Designing a nanobody against a PilZ domain: worked problems

How does a small binder hold a surface where greasy patches and charges of both signs lie side by side? That is the chemical problem posed by this target, a PilZ domain-containing protein from Novosphingopyxis. Its site mixes aromatic and aliphatic side chains with arginines, a lysine and several acids, so a binder has to bury nonpolar groups without leaving a charge unpaired or facing its own kind. The binder is a nanobody, which meets the target through three loops, CDR1, CDR2 and CDR3. All structures and outcomes here are computed: the verdicts rest on predicted interface scores, and no affinity has been measured.

Target sequence: MEDRETRRAQSADSRFTRREEVRIAAEIREAGGGKTKIDVLDLSVTGFRMHSLAFINPESRVYLTMPGMAPLAAQVAWTKGDYYGCHFDNPLYPAVFDHIVSRFPSLGED

Starting nanobody sequence: QVQLVESGGGLVQPGGSLRLSCAASGFTISRYSMGWYRQAPGKQRELVARFLIGLSAYYADSVKGRFTISGDNAKNTVYLQMNSLKPEDTAVYYCNADRLVGFNGPELEEYWGQGTQVTVSS

The predicted pose of the binder on its target:
């Protein structure tokens, strides 16, 4: 339900619905906690999906730090197995999003 | 047809080593989170090691420093190198692969192997 509603809102404006596969070794810090190494697997201007080998409390506010970038505040929106869907507190500027995707391309299409 | 086939199990003395293999077909292992689980008789299945190939691996505390997960993309095969084996490592070891699929209501695409027996006994 939540994921469908998020996608529908993003589809209403194509600038905010574009989601790109990436492969970014990054860090997550839970509020009041330590840092965890994670992998960002896709990205949009409003959020990201990550794989975390350690448990991240799904009620936590988190701070994503990608290589060479300042921490970005986000909240965990859902979890499935070791995968987490997160929503940025403040959407990425489109130019920042394009820069990230160009710097960290995926392995290509399936 | 997706398939995971474990091999390399057997009987080994305490302090010995084994290398488990998980040959995957029907998908490319670099696209999945790959892992090893084990289940001893009368116990719950537990995660042993897991990784996305080329990125950091996770290990259960009980095996850290003794076990190493690795992958060979060319052979589409994941390995578990098990050193300094102990009787408490005795279990059936299972290969697992998963990834997240779908935009509307994300779902877990998951596959299991049949398992390979590891027995550590003097």
């Amino acid at each position: 339900m939540e994921d469908r509603e998020t996608r529908r809102a993003q589809s209403a404006d194509s600038r905010f619905t574009r989601r790109e596969e990436v492969r970014i070794a990054a860090e997550i810090r839970e509020a009041g906690g330590g840092k965890t190494k994670i992998d960002v697997l896709d990205l949009s201007v409003t959020g990201f999906r990550m794989h975390s080998l350690a448990f991240i409390n799904p009620e936590s506010r988190v701070y994503l730090t990608m290589p060479g970038m300042a921490p970005l505040a986000a909240q965990v929106a859902w979890t499935k197995g070791d995968y987490y869907g997160c929503h940025f507190d403040n959407p990425l500027y489109p130019a920042v999003f394009d820069h990230i995707v160009s710097r960290f391309p995926s392995l290509g299409e399936d | 047809q997706v398939q995971l086939v474990e091999s390399g199990g057997g009987l080994v003395q305490p302090g010995g080593s084994l290398r488990l293999s998980c040959a995957a077909s029907g998908f490319t292992i670099s696209r999945y989170s790959m892992g090893w689980y084990r289940q001893a008789p009368g116990k719950q299945r537990e995660l042993v090691a897991r990784f996305l190939i080329g990125l950091s691996a996770y290990y259960a505390d009980s095996v850290k420093g003794r076990f190493t997960i690795s992958g060979d993309n060319a052979k589409n095969t994941v390995y578990l190198q098990m050193n300094s084996l102990k009787p408490e490592d005795t279990a059936v070891y299972y290969c697992n692969a998963d990834r997240l699929v779908g935009f509307n209501g994300p779902e877990l695409e998951e596959y299991w192997g049949q398992g390979t027996q590891v027995t550590v006994s003097s």

Residues are numbered sequentially along each chain, not by an antibody scheme. In the starting model, binder Arg50 forms a salt bridge with target Asp82, binder Leu55 packs on target Arg23 and Asp39, and binder Leu100 lies against target Trp78, Lys80 and Tyr83. This design is the first baseline. A mutant becomes the new baseline only if it is predicted to be better.

Problem: Does the R31H + L55D + D98Q + F103L mutant represent a predicted improvement in binding to the target?

Solution: No, a regression, and a large one by prediction. In the baseline, Arg31 (CDR1) packs on target Leu107, Leu55 (CDR2) on Arg23 and Asp39, and Phe103 (CDR3) on Arg19, while Asp98 (CDR3) hydrogen-bonds to Tyr83. The mutant gives no reliable docked model, so its new contacts cannot be read. One plausible factor is that L55D puts an acid where Leu55 had been packing on target Asp39, another acid. The four substitutions are not separated, and the baseline stands.

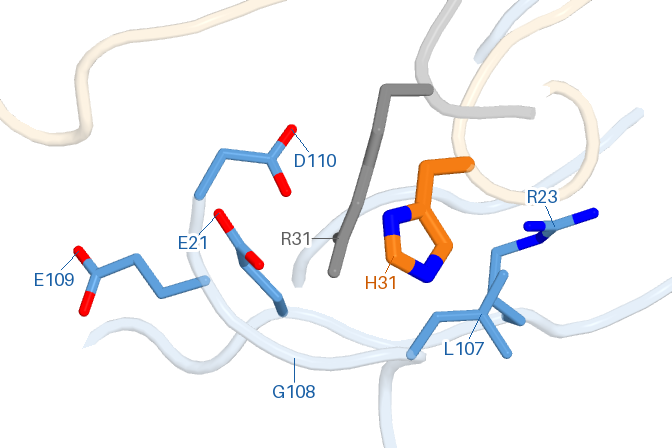
Close-up of R31H, with the old side chain in gray, the new one in orange and target residues, including Glu21, Arg23 and Leu107, in blue. The close-ups each come from a single predicted structure, whose polar contacts are dashed; a bond that most other predictions lack is treated as absent in the text.

Problem: Can you tell me, is the R50Y + Y58F + L100I mutant predicted to be better, worse or the same as the baseline for binding the target?

Solution: Worse, by a wide predicted margin. Arg50 and Tyr58 sit in CDR2, where the first pairs with target Asp82 and the second packs on Leu53. Leu100, in CDR3, covers Trp78, Lys80 and Tyr83. The model finds no dependable placement for the mutant. Tyrosine carries no positive charge to pair with Asp82, which may contribute, but the trial cannot assign blame among the three. The baseline is unchanged.

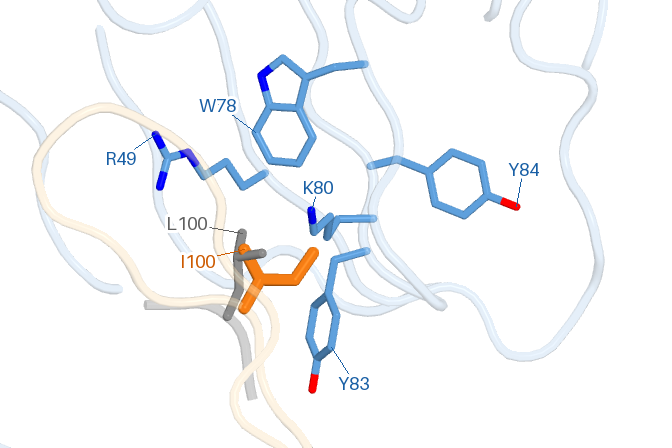
Close-up of L100I, with the mutant laid onto the earlier design's pose, near target Trp78, Lys80 and Tyr83.

Problem: Will R31M + S33L + L55V + L100M let the binder engage the target more strongly, according to the prediction?

Solution: No, far less strongly, as predicted. Ser33 (CDR1) hydrogen-bonds to target His51 in the baseline, and Arg31, Leu55 and Leu100 make the packing contacts already described. None of these can be traced in the mutant, whose docking is left unresolved. Valine is shorter than leucine, so L55V may cover less of Arg23 and Asp39, though any of the four substitutions could be responsible. The baseline stays.

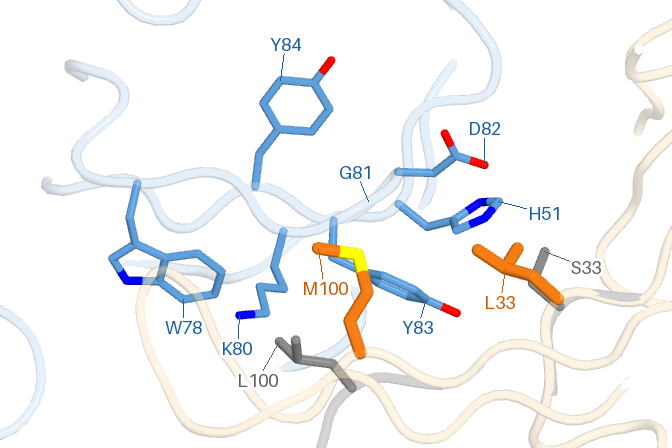
Close-up of L100M and S33L, with the mutant laid onto the earlier design's pose, near target His51, Trp78, Lys80 and Tyr83.

Problem: Does the R50N mutant represent a predicted improvement in binding to the target?

Solution: No, it is a large predicted regression. This substitution stands alone, so the result belongs to position 50. Arg50 in CDR2 forms the salt bridge with target Asp82, and with asparagine the model no longer yields a trustworthy complex. The likely reason is charge: asparagine is polar but neutral, and cannot replace the salt bridge. Arg50 remains in the baseline.

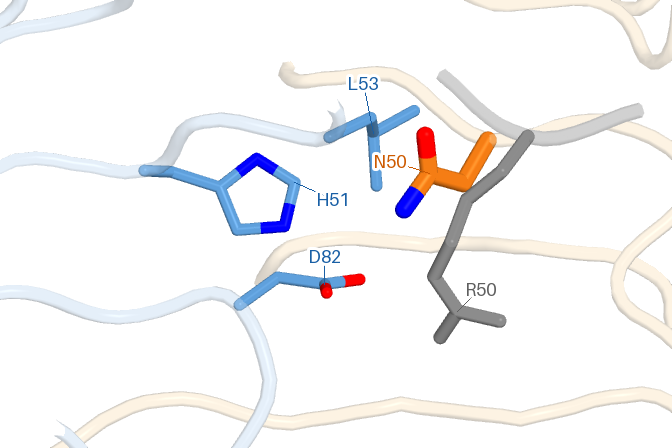
Close-up of R50N, with target His51, Leu53 and Asp82.

Problem: Is the R31K + L55F + N104I mutant predicted to be better, worse or the same as the baseline?

Solution: Worse, and strongly so in the prediction. Arg31 packs on target Leu107 and Leu55 on Arg23 and Asp39, while Asn104 (CDR3) has no steady contact to lose. The mutant's position on the target cannot be modelled with confidence. Phenylalanine is bulkier than leucine and may fit poorly at position 55, but the grouping leaves that unproven. The baseline is kept.

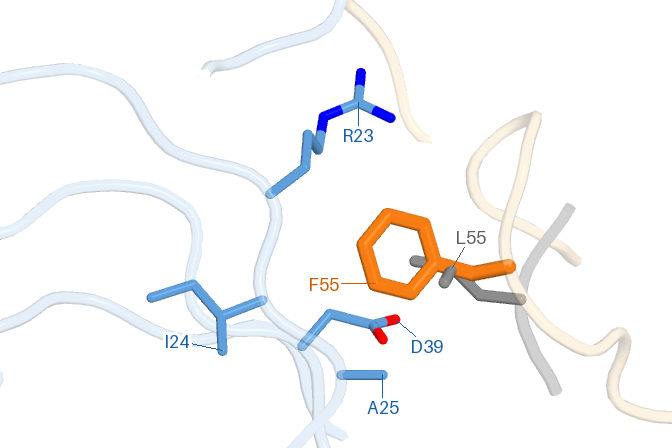
Close-up of L55F, with target Arg23, Ile24, Ala25 and Asp39.

Problem: Will L100V let the binder engage the target more strongly, by prediction?

Solution: Yes, more strongly, a plain predicted gain from one substitution. Val100 (CDR3) still packs on target Trp78 and Tyr83 but gives up Lys80. Elsewhere, the backbone hydrogen bond from Ile53 to Arg23 and the packing of Phe103 on Arg19 disappear, while Asp98 now packs on Tyr83. Perhaps the smaller side chain lets its neighbor settle closer to that tyrosine. Val100 is carried forward in the new baseline.

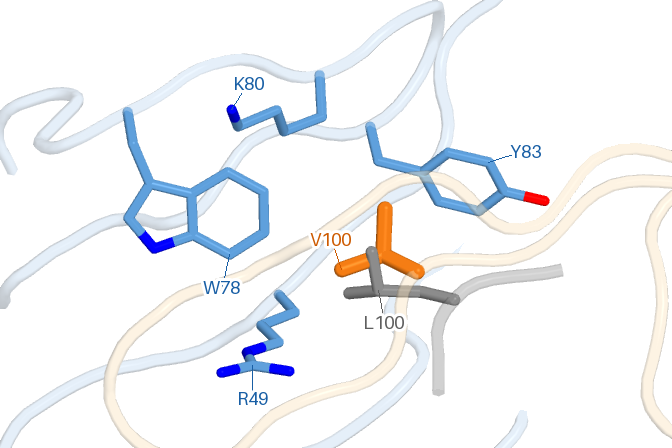
Close-up of L100V, with target Arg49, Trp78, Lys80 and Tyr83.

Problem: Does the Y58E + V100W + P106G mutant represent a predicted improvement in binding to the target?

Solution: No, a regression, predicted to be large. In the baseline, Tyr58 (CDR2) packs on target Leu53, Val100 on Trp78 and Tyr83, and Pro106 (CDR3) on Trp78. The mutant has no believable docked arrangement. Tryptophan is much larger than valine, so crowding at position 100 is one possible cause among the three substitutions. The baseline keeps Tyr58, Val100 and Pro106.

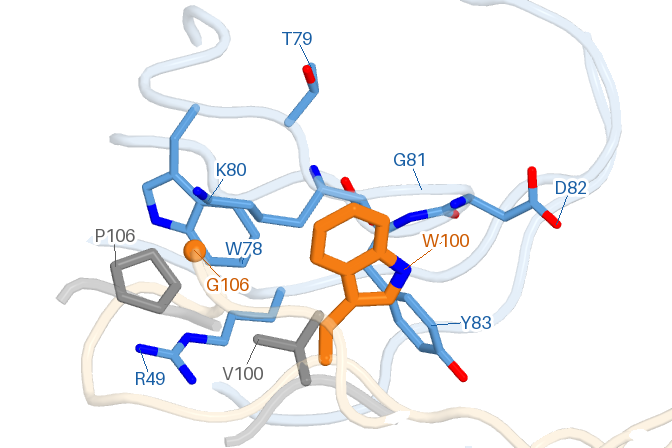
Close-up of V100W and P106G, with the mutant laid onto the earlier design's pose, near target Arg49, Trp78, Lys80 and Tyr83.

Problem: Can you tell me, is the I53W + D98T + N104D mutant predicted to be better, worse or the same as the baseline?

Solution: Better, a plain predicted gain. Asp98 lies close to target Asp82, two like charges together. Thr98 keeps both hydrogen bonds to Tyr83 and the packing on it, and probably helps by removing that repulsion. Trp53 (CDR2) only grazes Arg23, residue 104 has no steady contact before or after, and Phe103 regains its packing on Arg19. The gain belongs to the group, and all three substitutions are carried forward.

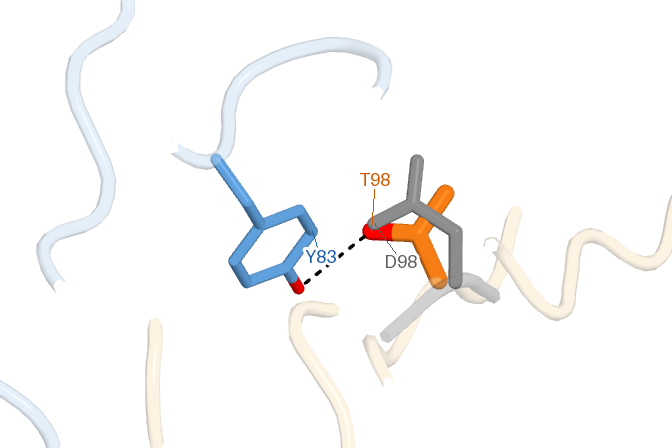
Close-up of D98T beside target Tyr83.

Problem: Will R50K + L55F + R99M + F103L let the binder engage the target more strongly, by prediction?

Solution: No, far less strongly in the prediction, even though most contacts survive. Lys50 still packs on target Leu53 and adds a salt bridge with Asp82. Phe55 keeps Arg23, Ala25 and Asp39 and adds Ile24. Met99 (CDR3) touches Tyr83 as lightly as Arg99 did, and Leu103 retains Phe103's contacts with Arg19 and Arg49. What goes is Thr98's packing on Tyr83 and one of its two hydrogen bonds there. That loss may matter, but the contacts hardly account for so large a drop. The baseline stays.

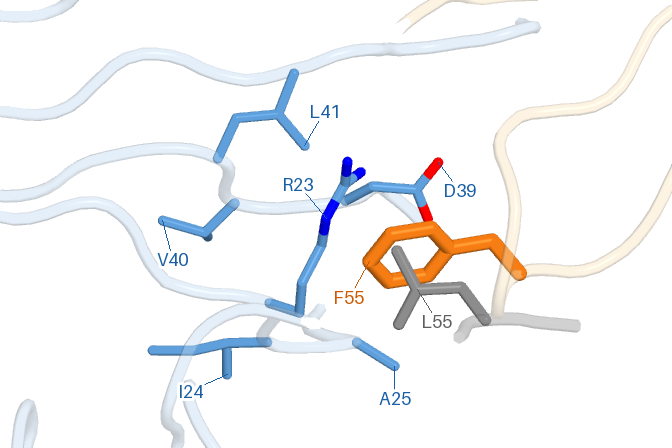
Close-up of L55F, with target Arg23, Ile24, Ala25, Asp39, Val40 and Leu41.

Problem: Does the R31K + S33A + L52I + E109L mutant represent a predicted improvement in binding to the target?

Solution: Yes, an improvement, plain in the prediction. Lys31 keeps the salt bridge that Arg31 has with target Glu21 and also packs on target Asp110. Ala33 loses the hydrogen bond to His51, but Arg50 now makes one. Ile52 (CDR2) keeps His51 while giving up Asp39 and Leu41, and residue 109 (CDR3) has no steady contact either way. Arg99 gains a salt bridge with Glu21, so better charge pairing may explain part of the gain. All four substitutions enter the baseline together.

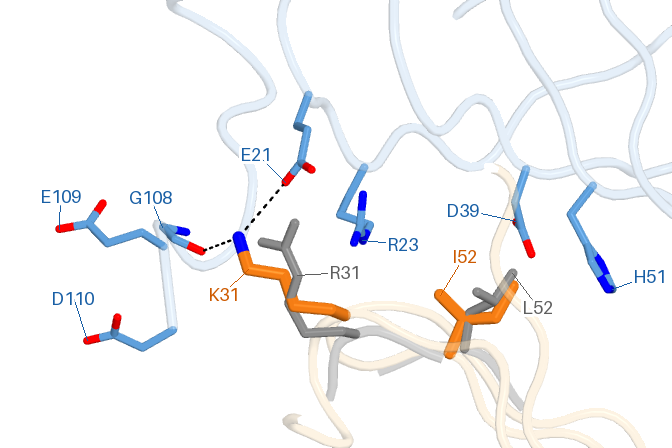
Close-up of R31K and L52I, with target Glu21, Arg23, Asp39, His51 and Asp110.

Problem: Is the L55H mutant predicted to be better, worse or the same as the baseline?

Solution: Worse, by a large predicted margin, and the substitution is alone. His55 keeps Leu55's packing on target Arg23, Ala25 and Asp39, and even adds Ile24 and a hydrogen bond to Asp39. Ile52 gains Asp39, while Arg50 loses its packing on His51. The contact list does not explain the size of the fall. A cost for burying a polar ring in leucine's place is a reasonable guess. Leu55 remains.

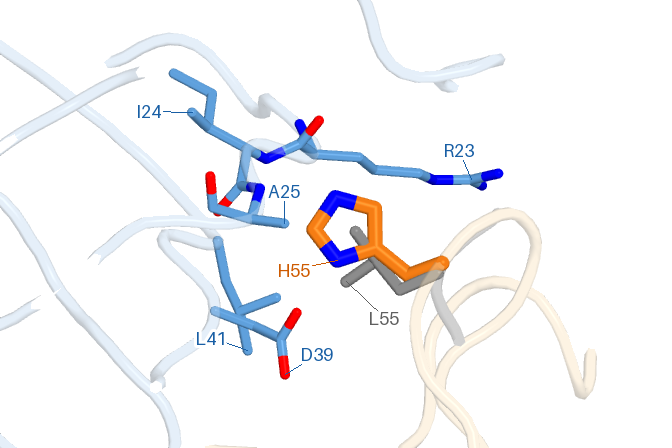
Close-up of L55H, with target Arg23, Ile24, Ala25, Asp39 and Leu41.

Problem: Will E107I let the binder engage the target more strongly, by prediction?

Solution: No, about as strongly, as predicted. Position 107 is in CDR3, but neither glutamate nor isoleucine makes a steady contact with the target. With nothing gained or lost there, a neutral result is what one would expect. The substitution is not carried forward, so Glu107 stays in the baseline.

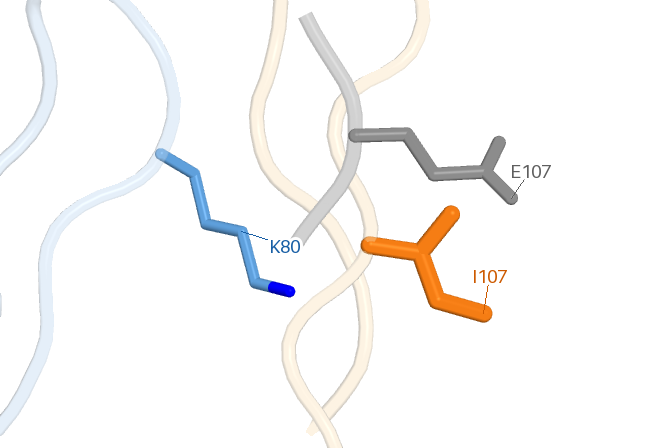
Close-up of E107I, with target Lys80.

Problem: Does the T98Q + V100N + G102T + L108K mutant represent a predicted improvement in binding to the target?

Solution: No, a regression, and a large predicted one. All four positions are in CDR3. In the baseline, Thr98 bonds to and packs on target Tyr83, Val100 packs on Trp78 and Tyr83, Gly102 makes a backbone hydrogen bond to Arg49, and Leu108 packs on Lys80 and Tyr83. The mutant cannot be docked convincingly. L108K would bring a positive charge towards Lys80, a likely handicap, though not an isolated one. The baseline is unchanged.

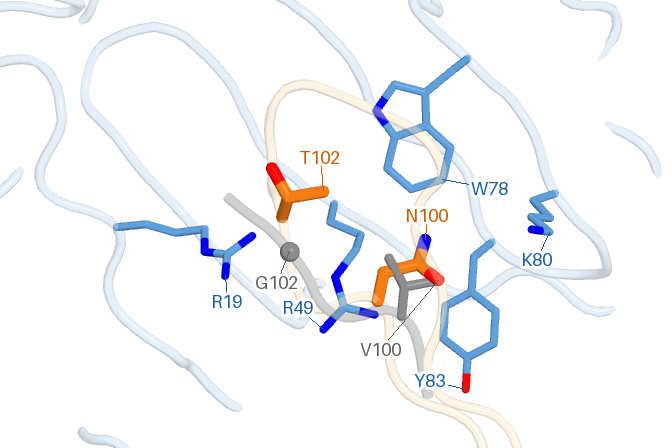
Close-up of V100N and G102T, with target Arg19, Arg49, Trp78, Lys80 and Tyr83.

Problem: Can you tell me, is the A33V + F103E + G105P + E110D mutant predicted to be better, worse or the same as the baseline?

Solution: Better, a plain gain in the prediction. Ala33 only brushes target His51 and Tyr83, whereas Val33 packs on both, probably because it is larger and still nonpolar. Glu103 gives up Phe103's packing on Thr17 and Arg19 and its backbone hydrogen bond to Arg49, keeping light touches on the two arginines. Ile52 shifts from His51 to Asp39. Binder positions 105 and 110 have no steady contacts. The substitutions are not separated, and all four are carried forward.

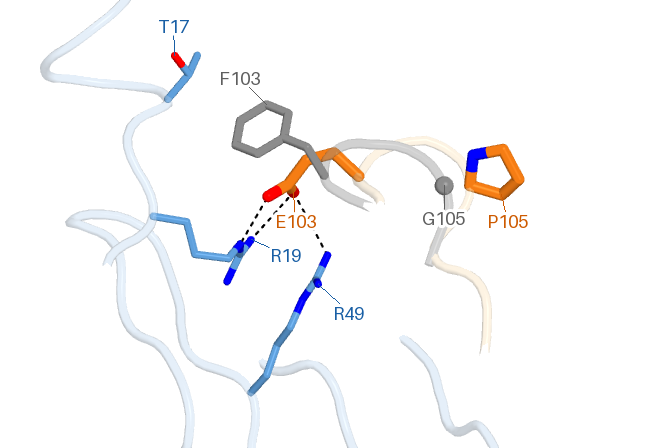
Close-up of F103E and G105P, with target Thr17, Arg19 and Arg49.

Problem: Will S30H + T98F + V101L + E103D let the binder engage the target more strongly, by prediction?

Solution: No, far less strongly, in the model's estimate. Ser30 (CDR1) makes a backbone hydrogen bond to target Arg23, and Thr98 is bonded to and packed on Tyr83. Glu103 touches Arg19 and Arg49 lightly, and Val101 (CDR3) has no steady contact. No clear binding arrangement emerges for the mutant. Phenylalanine's side chain cannot hydrogen-bond as threonine's can, which may hurt at Tyr83, but four substitutions changed together. The baseline stays.

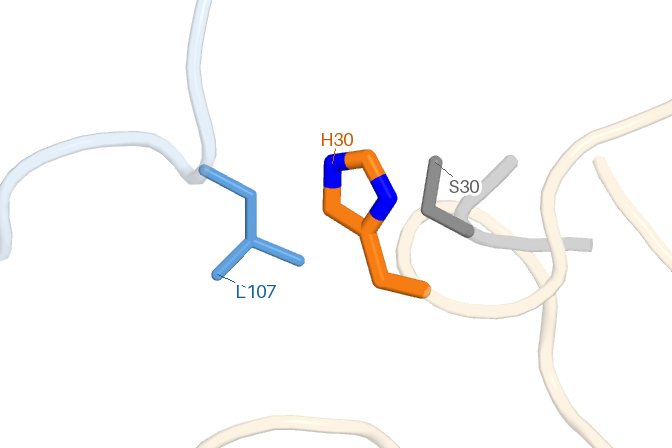
Close-up of S30H, with target Leu107.

Problem: Does the K31R + V33A + W53I + L108I mutant represent a predicted improvement in binding to the target?

Solution: No, a large predicted regression. Arg31 keeps the salt bridge with target Glu21, and Ile108 keeps Lys80 and Tyr83. Ala33 holds His51 but loses Tyr83, and Ile53 merely grazes Leu107, on which Trp53 packs. Ile52 regains His51 and Pro106 adds a backbone hydrogen bond to Lys80, without rescuing the prediction. Lost nonpolar packing is the likeliest reason, though its source is not isolated. The baseline is retained.

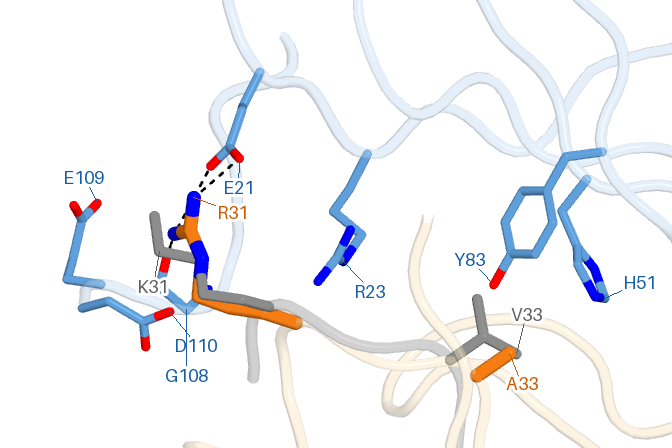
Close-up of K31R and V33A, with target Glu21, His51, Tyr83 and Asp110.

The overall best is therefore the A33V + F103E + G105P + E110D mutant, built on the earlier gains and predicted to be far better than the starting design.

Final nanobody sequence: QVQLVESGGGLVQPGGSLRLSCAASGFTISKYVMGWYRQAPGKQRELVARFIWGLSAYYADSVKGRFTISGDNAKNTVYLQMNSLKPEDTAVYYCNATRVVGEDPPELLDYWGQGTQVTVSS

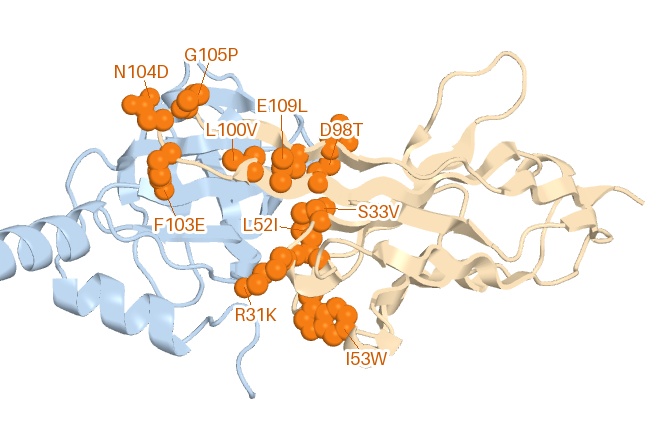
The whole final complex, with the target in pale blue, the binder in pale orange and the side chains that differ from the start as orange spheres.

What does this target want from a binder? The predictions favor a nonpolar core framed by matched charges. The clearest evidence comes from single substitutions. Position 50 needs arginine, which in the final model hydrogen-bonds to target His51 and packs on Leu53; asparagine fails there. Position 55 wants leucine against Arg23, Ile24, Ala25 and Asp39; histidine fails alone, and aspartate, valine and phenylalanine all appear in losing groups. Position 100 favors compact, nonpolar valine over leucine.

Other lessons are less certain because substitutions came together. Position 98 seems to suit threonine, which bonds to Tyr83 without setting an acid near Asp82. Position 33 appears to suit valine, position 53 tryptophan against Leu107, and position 31 a positive charge facing Glu21. Tyr58, Gly102, Pro106 and Leu108 are best left alone, since every group that altered them lost. Position 107 looks free to vary. The things to avoid are a lost charge at position 50, a polar or ill-sized side chain at position 55, and, more tentatively, bulk at position 100 or a like charge beside Asp82 or Lys80.